The target is a STAS/SEC14 domain-containing protein from Flavobacteriaceae.

Target sequence: MIHSLTNNLLAVHELDIGVFRFYPNLVISEIKEGTVVTFEKALPLFSIGMEYYDMDTSLVYISDRKNSYSIDPTLHMEAKEIFSNLIGYGVVAYNEMSRKIAALEQKFVACPMGVFNSLDEAKIWAQDLLK

Starting nanobody (both chains are numbered sequentially, not by an antibody scheme): QVQLQESGGGLVQAGGSLRLSCAASGNSISGYFVGWYRQAPGKEREFVAGIYGSSTSYADSVKGRFTISRDNAKNTVYLQMNSLKPEDTAVYYCAADLIRLRKQYWGQGTQVTVSS

The predicted pose of the binder on its target:
Amino acid sequence: MIHSLTNNLLAVHELDIGVFRFYPNLVISEIKEGTVVTFEKALPLFSIGMEYYDMDTSLVYISDRKNSYSIDPTLHMEAKEIFSNLIGYGVVAYNEMSRKIAALEQKFVACPMGVFNSLDEAKIWAQDLLK
Amino acid sequence: QVQLQESGGGLVQAGGSLRLSCAASGNSISGYFVGWYRQAPGKEREFVAGIYGSSTSYADSVKGRFTISRDNAKNTVYLQMNSLKPEDTAVYYCAADLIRLRKQYWGQGTQVTVSS
Repeated sequence: MIHSLTNNLLAVHELDIGVFRFYPNLVISEIKEGTVVTFEKALPLFSIGMEYYDMDTSLVYISDRKNSYSIDPTLHMEAKEIFSNLIGYGVVAYNEMSRKIAALEQKFVACPMGVFNSLDEAKIWAQDLLK
Repeated sequence: QVQLQESGGGLVQAGGSLRLSCAASGNSISGYFVGWYRQAPGKEREFVAGIYGSSTSYADSVKGRFTISRDNAKNTVYLQMNSLKPEDTAVYYCAADLIRLRKQYWGQGTQVTVSS
């Protein structure tokens, strides 16, 4: 079912860089406006993720980009090395510039990536990957 | 292998302060991401604060009230907790992570109780 991925919220973490919602096979992030996300800034997220997701758990990450932020492009490789069980990286973009930026990001993402106009579309996509 | 022992918990009035210590043995933690987590009864464990090198991070709920610091010579990480509120009541755990190796070591926890 399309909403089955988000019917069991494990936790919400409100960190310096944004809000992260953790589900059994899915993380949804909203990063704060103007944030520069580096490896060091992502460490709490990785530490929390290691507690919820063992390597046998397939994982999808969705960035809900309601705000503008930048990400160190090497972070995508670092994240995949730490979470080799990451099978999808979804981006919800609300304007053409954000979609163009996400398209450029694809060069650095080491798993299937999707760019969507809405969170519901991203969730449908994530459900299909996790089948 | 690293072993962690928390200390400094106790009972304190709202508005008060406590300083927690996370003493490490078995290996230096200077290259680790060290975090404080807390778990209140009936709730999931949540991140409080973390330190890696000179970089610090805080949960929004504690930012401006709590300060994480490290003393490498004592192999110890501290959490200074000021302006404590009843909702800060929890068991506080420290964890030391080698993130790239997915190695995570936990202490046994220390109780903090904030009375109104």

All structures and effects on binding here are computed predictions, not measurements.

## Variant 1: F33L

Problem: The binder's Phe33, in CDR1, rests against Leu43, Pro44 and Ser47 of a target helix. What happens to binding when the binder carries F33L?

Solution: Predicted binding deteriorates sharply, and no reliable complex emerges. Leucine is also hydrophobic, but it probably cannot cover this patch as the broad, flat ring does. The starting design remains the baseline.

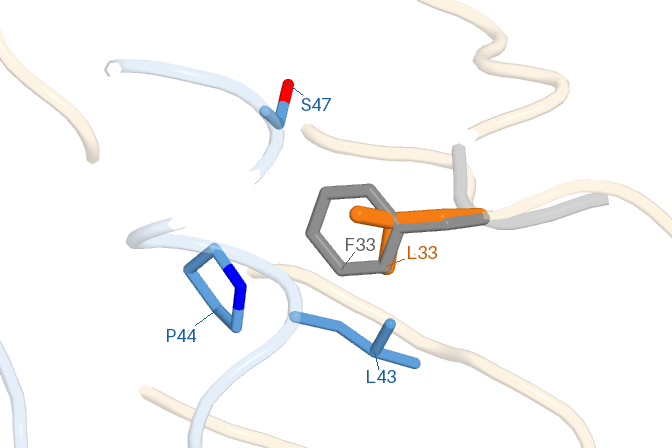
F33L beside target Leu43, Pro44 and Ser47, with the old side chain gray, the new one orange and target residues blue. Throughout, dashed lines are the polar contacts of just the one model drawn; the text counts only contacts that most of the models share.

## Variant 2: R102E

Problem: The binder's Arg102, in CDR3, contacts target Met50, Met55, Ile82 and Phe83 and hydrogen-bonds to the backbone of Tyr53 and Ile82. Would R102E hurt how this binder sticks?

Solution: Yes, it is predicted to hurt badly, leaving the binder's placement uncertain. Glutamate is shorter and cannot donate hydrogen bonds to backbone carbonyls, which likely undoes this anchor. Arg102 stays.

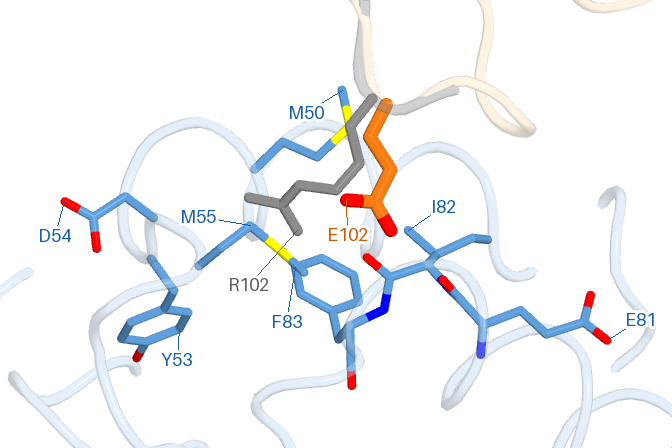
R102E overlaid on the baseline's pose, near target Met50, Tyr53, Met55, Ile82 and Phe83.

## Variant 3: Q104M

Problem: The binder's Gln104, in CDR3, hydrogen-bonds to target Ser47 and lies against Met50. Rate Q104M: helps, hurts, or neutral?

Solution: It hurts predicted binding. Methionine keeps the Met50 contact but loses the hydrogen bond, suggesting that the polar amide matters here. Gln104 is kept.

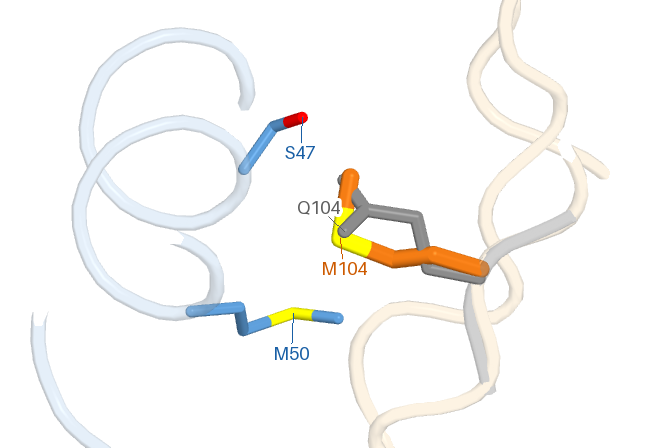
Q104M with target Ser47 and Met50.

## Variant 4: D97P

Problem: The binder's Asp97, early in CDR3, also hydrogen-bonds to target Ser47 and touches Met50. How does binding respond to D97P?

Solution: It is expected to deteriorate greatly, and no dependable pose is found. Proline removes the polar side chain and restricts the backbone, possibly distorting the loop. The baseline is unchanged.

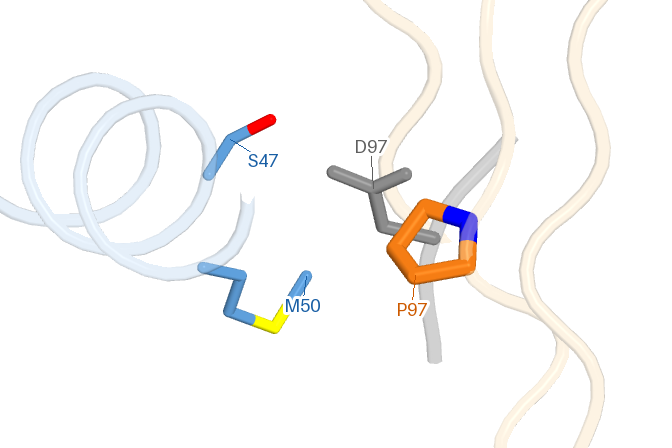
D97P superimposed on the baseline's pose, with target Ser47 and Met50.

## Variant 5: R100A

Problem: The binder's Arg100, in CDR3, leans on target Phe39 and forms a salt bridge with Glu78. Would R100A hurt binding?

Solution: Yes, it is predicted to hurt. Alanine only grazes target Ile82, and the binder's Trp106 also loses contact with target Glu51. Losing both the charge pair and the cover over Phe39 is the likely cost. Arg100 stays.

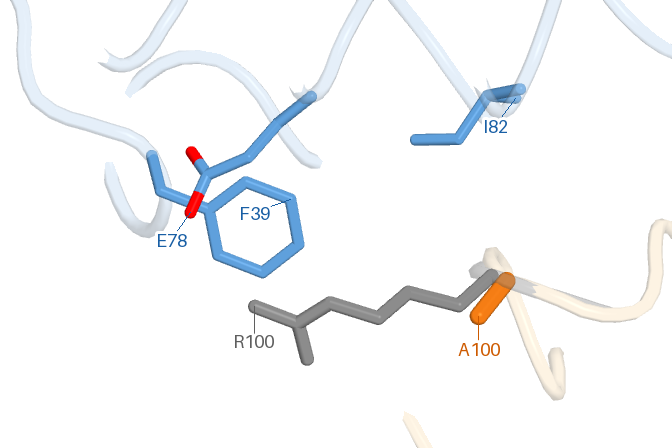
R100A with target Phe39, Glu78 and Ile82.

## Variant 6: V34T

Problem: The binder's Val34, in CDR1, has no lasting contact with the target. Rate V34T: helps, hurts, or neutral?

Solution: It helps, according to the prediction. Threonine makes no lasting contact either. The binder's Asp60 is no longer close to the like-charged target Asp16, but the binder's Lys63 loses its salt bridge to that residue. These contacts do not clearly explain the gain, which may come from a subtle effect on loop shape. V34T joins the baseline.

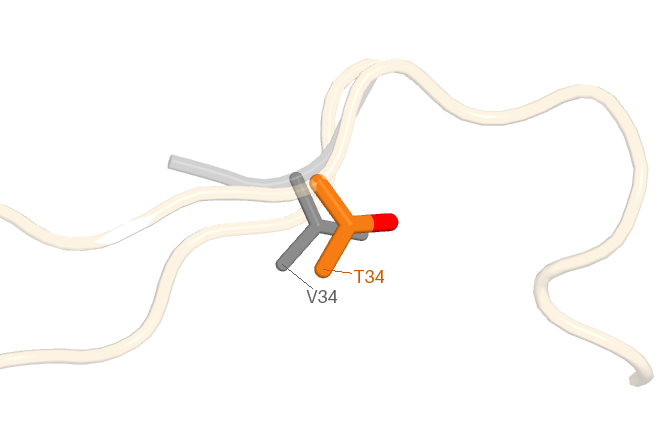
V34T, with no target residue near enough to draw.

## Variant 7: S57K

Problem: The binder's Ser57, in CDR2, sits against target Pro44. What happens to binding with S57K?

Solution: Predicted binding deteriorates steeply, with no trustworthy docking arrangement. A flexible, positively charged side chain may suit the surface by Pro44 poorly, especially with target Lys41 nearby. The mutation is dropped.

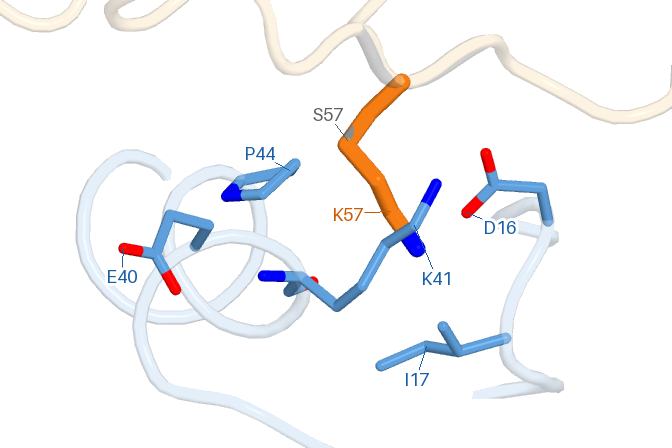
S57K placed on the baseline's pose, near target Asp16, Glu40, Lys41 and Pro44.

## Variant 8: D97N

Problem: The binder's Asp97 touches target Met50 and hydrogen-bonds to Ser47. Would D97N hurt how the binder sticks?

Solution: No, it should actually help, by the prediction. Asparagine only brushes Ser47 and Met50, and hydrogen bonds from binder Tyr58 to target Asp16 and from binder Gln104 to target Ser47 are lost. The gain may therefore come from removing a charge that is costly to bury while keeping a similar polar shape. The baseline becomes V34T+D97N.

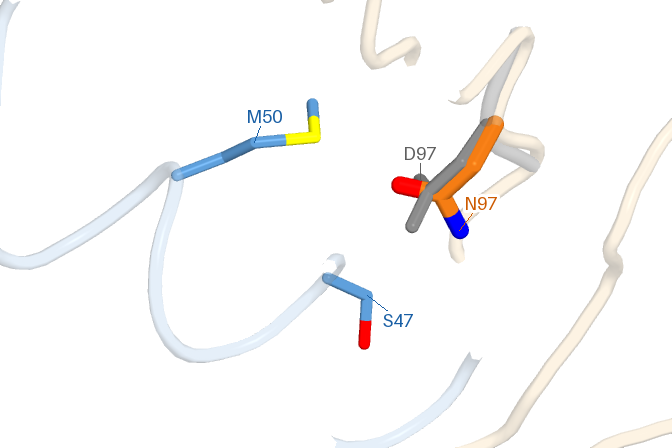
D97N with target Ser47 and Met50.

## Variant 9: K103R

Problem: The binder's Lys103, in CDR3, makes only glancing contact with target Met50. Rate K103R: helps, hurts, or neutral?

Solution: It is predicted to be neutral. Arginine touches Met50 just as lightly, so the swap probably preserves what little this position contributes. The baseline keeps Lys103.

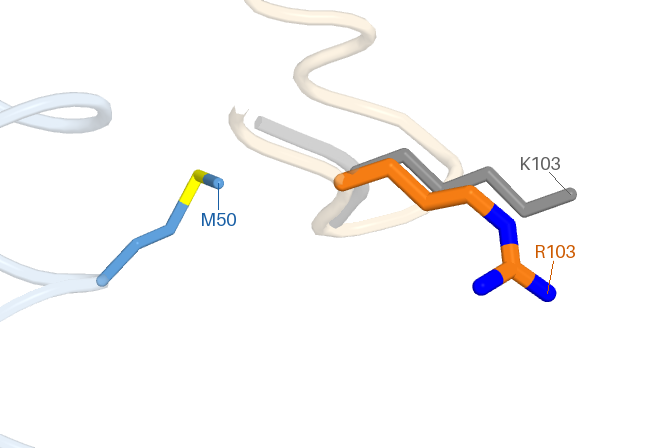
K103R with target Met50.

## Variant 10: S57G

Problem: The binder's Ser57 contacts target Pro44. What happens to binding when the binder carries S57G?

Solution: Binding probably deteriorates in the modelled complex. Glycine loses Pro44 and only skims target Asp16. Removing the side chain likely leaves a gap and may loosen CDR2. The baseline stands.

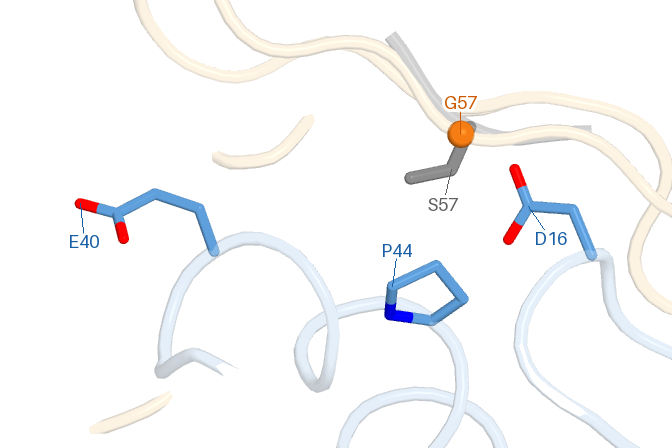
S57G with target Asp16, Glu40 and Pro44.

## Variant 11: N97T

Problem: The binder's Asn97 lightly touches target Ser47 and Met50. Would N97T hurt binding?

Solution: Yes, it is predicted to hurt. Threonine presses more firmly on Met50, but the binder's Gln104 loses that residue and trades its hydrogen bond to the Ser47 backbone for one to the side chain. Threonine's branching close to the backbone may crowd this neighbor. Asn97 is retained.

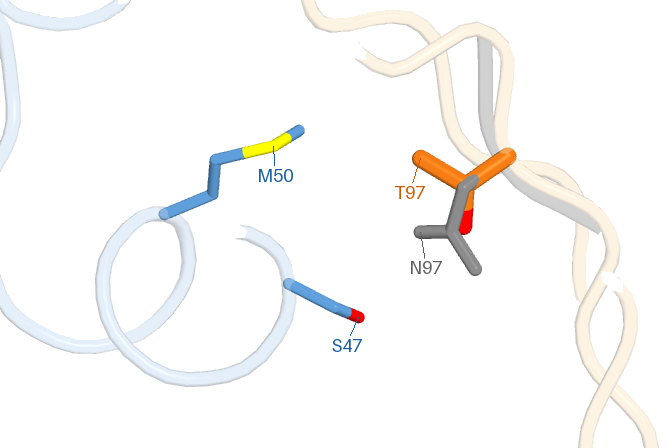
N97T with target Ser47 and Met50.

## Variant 12: Y58H

Problem: The binder's Tyr58, in CDR2, forms a backbone-to-backbone hydrogen bond with target Asp16. Rate Y58H: helps, hurts, or neutral?

Solution: The prediction is neutral. Histidine has only faint contact with Asp16, and the binder's Asp60 is no longer near the like charge of target Glu14. Either these changes offset each other or this edge of the interface matters little. Tyr58 stays.

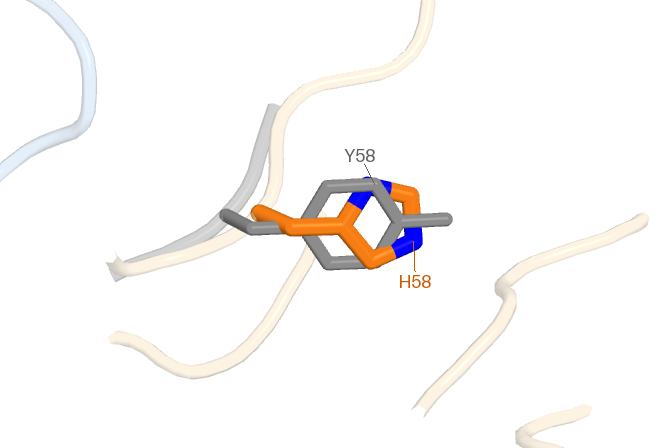
Y58H, with no target residue within drawing range.

## Variant 13: S57Y

Problem: The binder's Ser57 lies against target Pro44. How does binding respond to S57Y?

Solution: Predicted binding improves. Tyrosine contacts both Glu40 and Pro44 and hydrogen-bonds to the Glu40 backbone. A rigid ring with a polar tip seems to fill the site in a way that serine, glycine and lysine do not.

Other contacts shift too. The binder's framework Glu44 now meets target Leu10 and Tyr52, and its Arg45 settles against target Glu51. Meanwhile, binder Ser55, Tyr58 and Ile99 lose their interactions with target Glu40, Asp16 and Ile82, respectively. The baseline becomes V34T+S57Y+D97N.

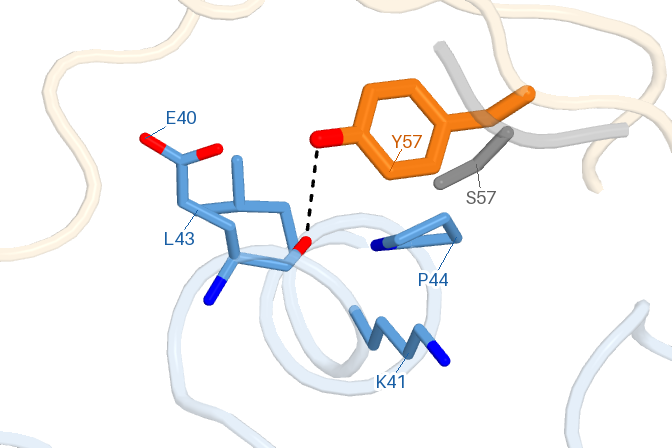
S57Y with target Glu40, Lys41, Leu43 and Pro44.

## Variant 14: I99L

Problem: The binder's Ile99, in CDR3, nestles among target Phe39, Leu43, Phe46, Ser47 and Met50. Would I99L hurt how the binder sticks?

Solution: Yes, it is predicted to hurt a great deal. Leucine keeps these contacts except Phe39, and binder Glu44 loses target Leu10. Such modest changes hardly explain so large a drop. Leucine branches farther from the backbone and may fit the site or the loop less well. Ile99 stays.

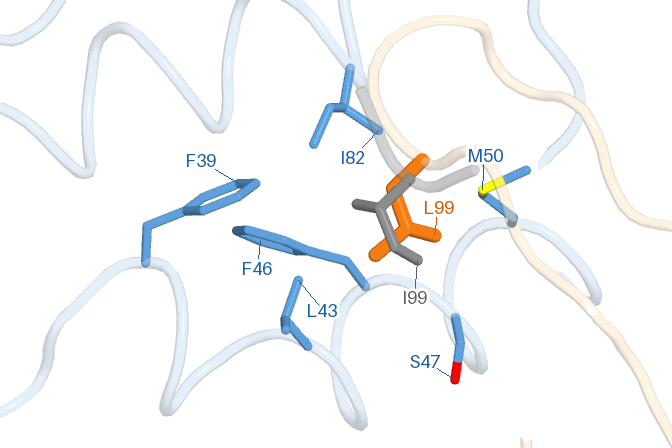
I99L with target Phe39, Leu43, Phe46, Ser47 and Met50.

## Variant 15: I99V

Problem: The binder's Ile99 occupies the largely hydrophobic site formed by target Phe39, Leu43, Phe46, Ser47 and Met50. Rate I99V: helps, hurts, or neutral?

Solution: It comes out neutral in the prediction. Valine keeps Leu43, Phe46 and Met50, and binder Glu46 gains contact with target His13. Valine also gives up Phe39, so that loss alone is unlikely to explain leucine's result. What valine shares with isoleucine is branching at the beta carbon, which may be the feature that counts. The baseline keeps Ile99.

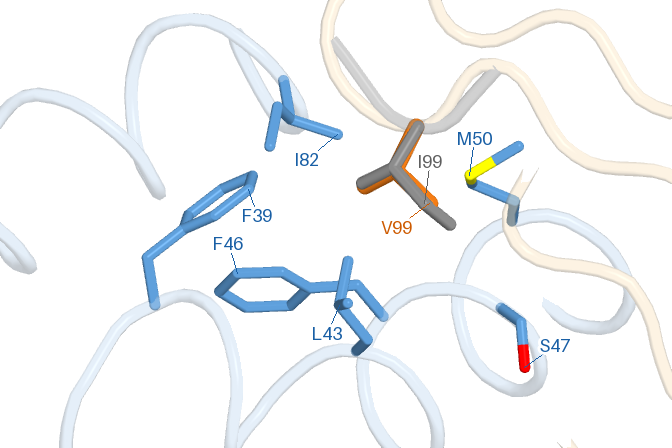
I99V with target Phe39, Leu43, Phe46, Ser47 and Met50.

## Variant 16: R102I

Problem: The binder's Arg102 lies among target Met50, Met55, Ile82 and Phe83, with hydrogen bonds to the backbone of Tyr53 and Ile82. What happens to binding with R102I?

Solution: Predicted binding deteriorates severely, and the complex has no well-defined arrangement. Although the surroundings are hydrophobic, isoleucine, like glutamate, lacks arginine's reach and hydrogen-bond donors, which probably explains both results. Arg102 is kept.

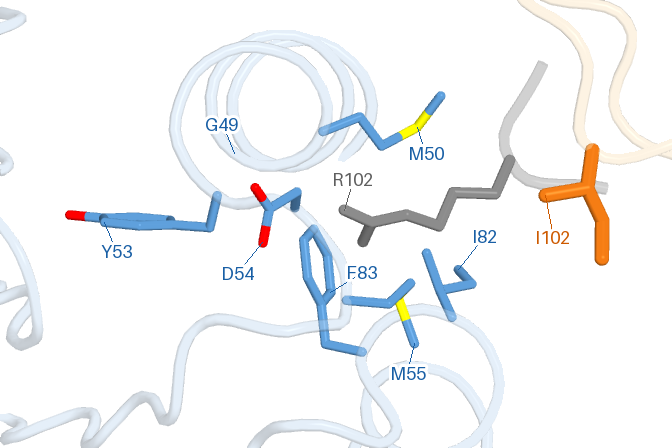
R102I overlaid on the baseline's pose, near target Met50, Tyr53, Met55, Ile82 and Phe83.

## What the predictions favor

The best design overall is V34T+S57Y+D97N. It has a confidently modelled interface and is predicted to bind far better than the starting nanobody.

Final sequence: QVQLQESGGGLVQAGGSLRLSCAASGNSISGYFTGWYRQAPGKEREFVAGIYGSSTYYADSVKGRFTISRDNAKNTVYLQMNSLKPEDTAVYYCAANLIRLRKQYWGQGTQVTVSS

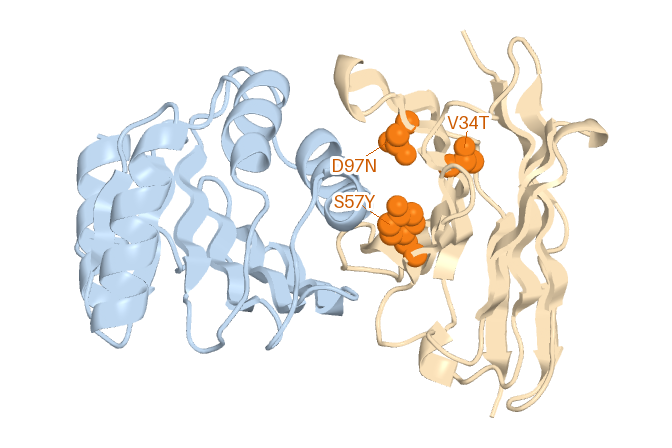
The whole final complex, with the target pale blue, the binder pale orange and the side chains of V34T+S57Y+D97N as orange spheres.

The predictions favor a binder that covers the target helix from Phe39 to Tyr52 with closely matched side chains. Aromatic rings at binder positions 33 and 57 suit the surface around target Pro44, with Tyr57 also bonding to the target's Glu40 backbone. Binder position 99 prefers a beta-branched hydrophobic residue, isoleucine or valine, against target Leu43, Phe46 and Met50.

Arginine is favored at binder position 102, where it combines hydrophobic contact with backbone hydrogen bonds, and at 100, where it pairs with target Glu78. Near target Ser47 and Met50, neutral amides do best, as binder Asn97 and Gln104. Threonine is favored at binder position 34 for reasons that remain unclear, while 58 and 103 tolerate the conservative swaps tried. The framework adds salt bridges from binder Arg45, Asp60 and Lys63 to target Glu51, Lys32 and Asp16, respectively, though none of these binder residues is mutated here.

In the binder, the predictions argue against leucine at 33 or 99, lysine or glycine at 57, proline or threonine at 97, methionine at 104, and shorter replacements for Arg100 or Arg102.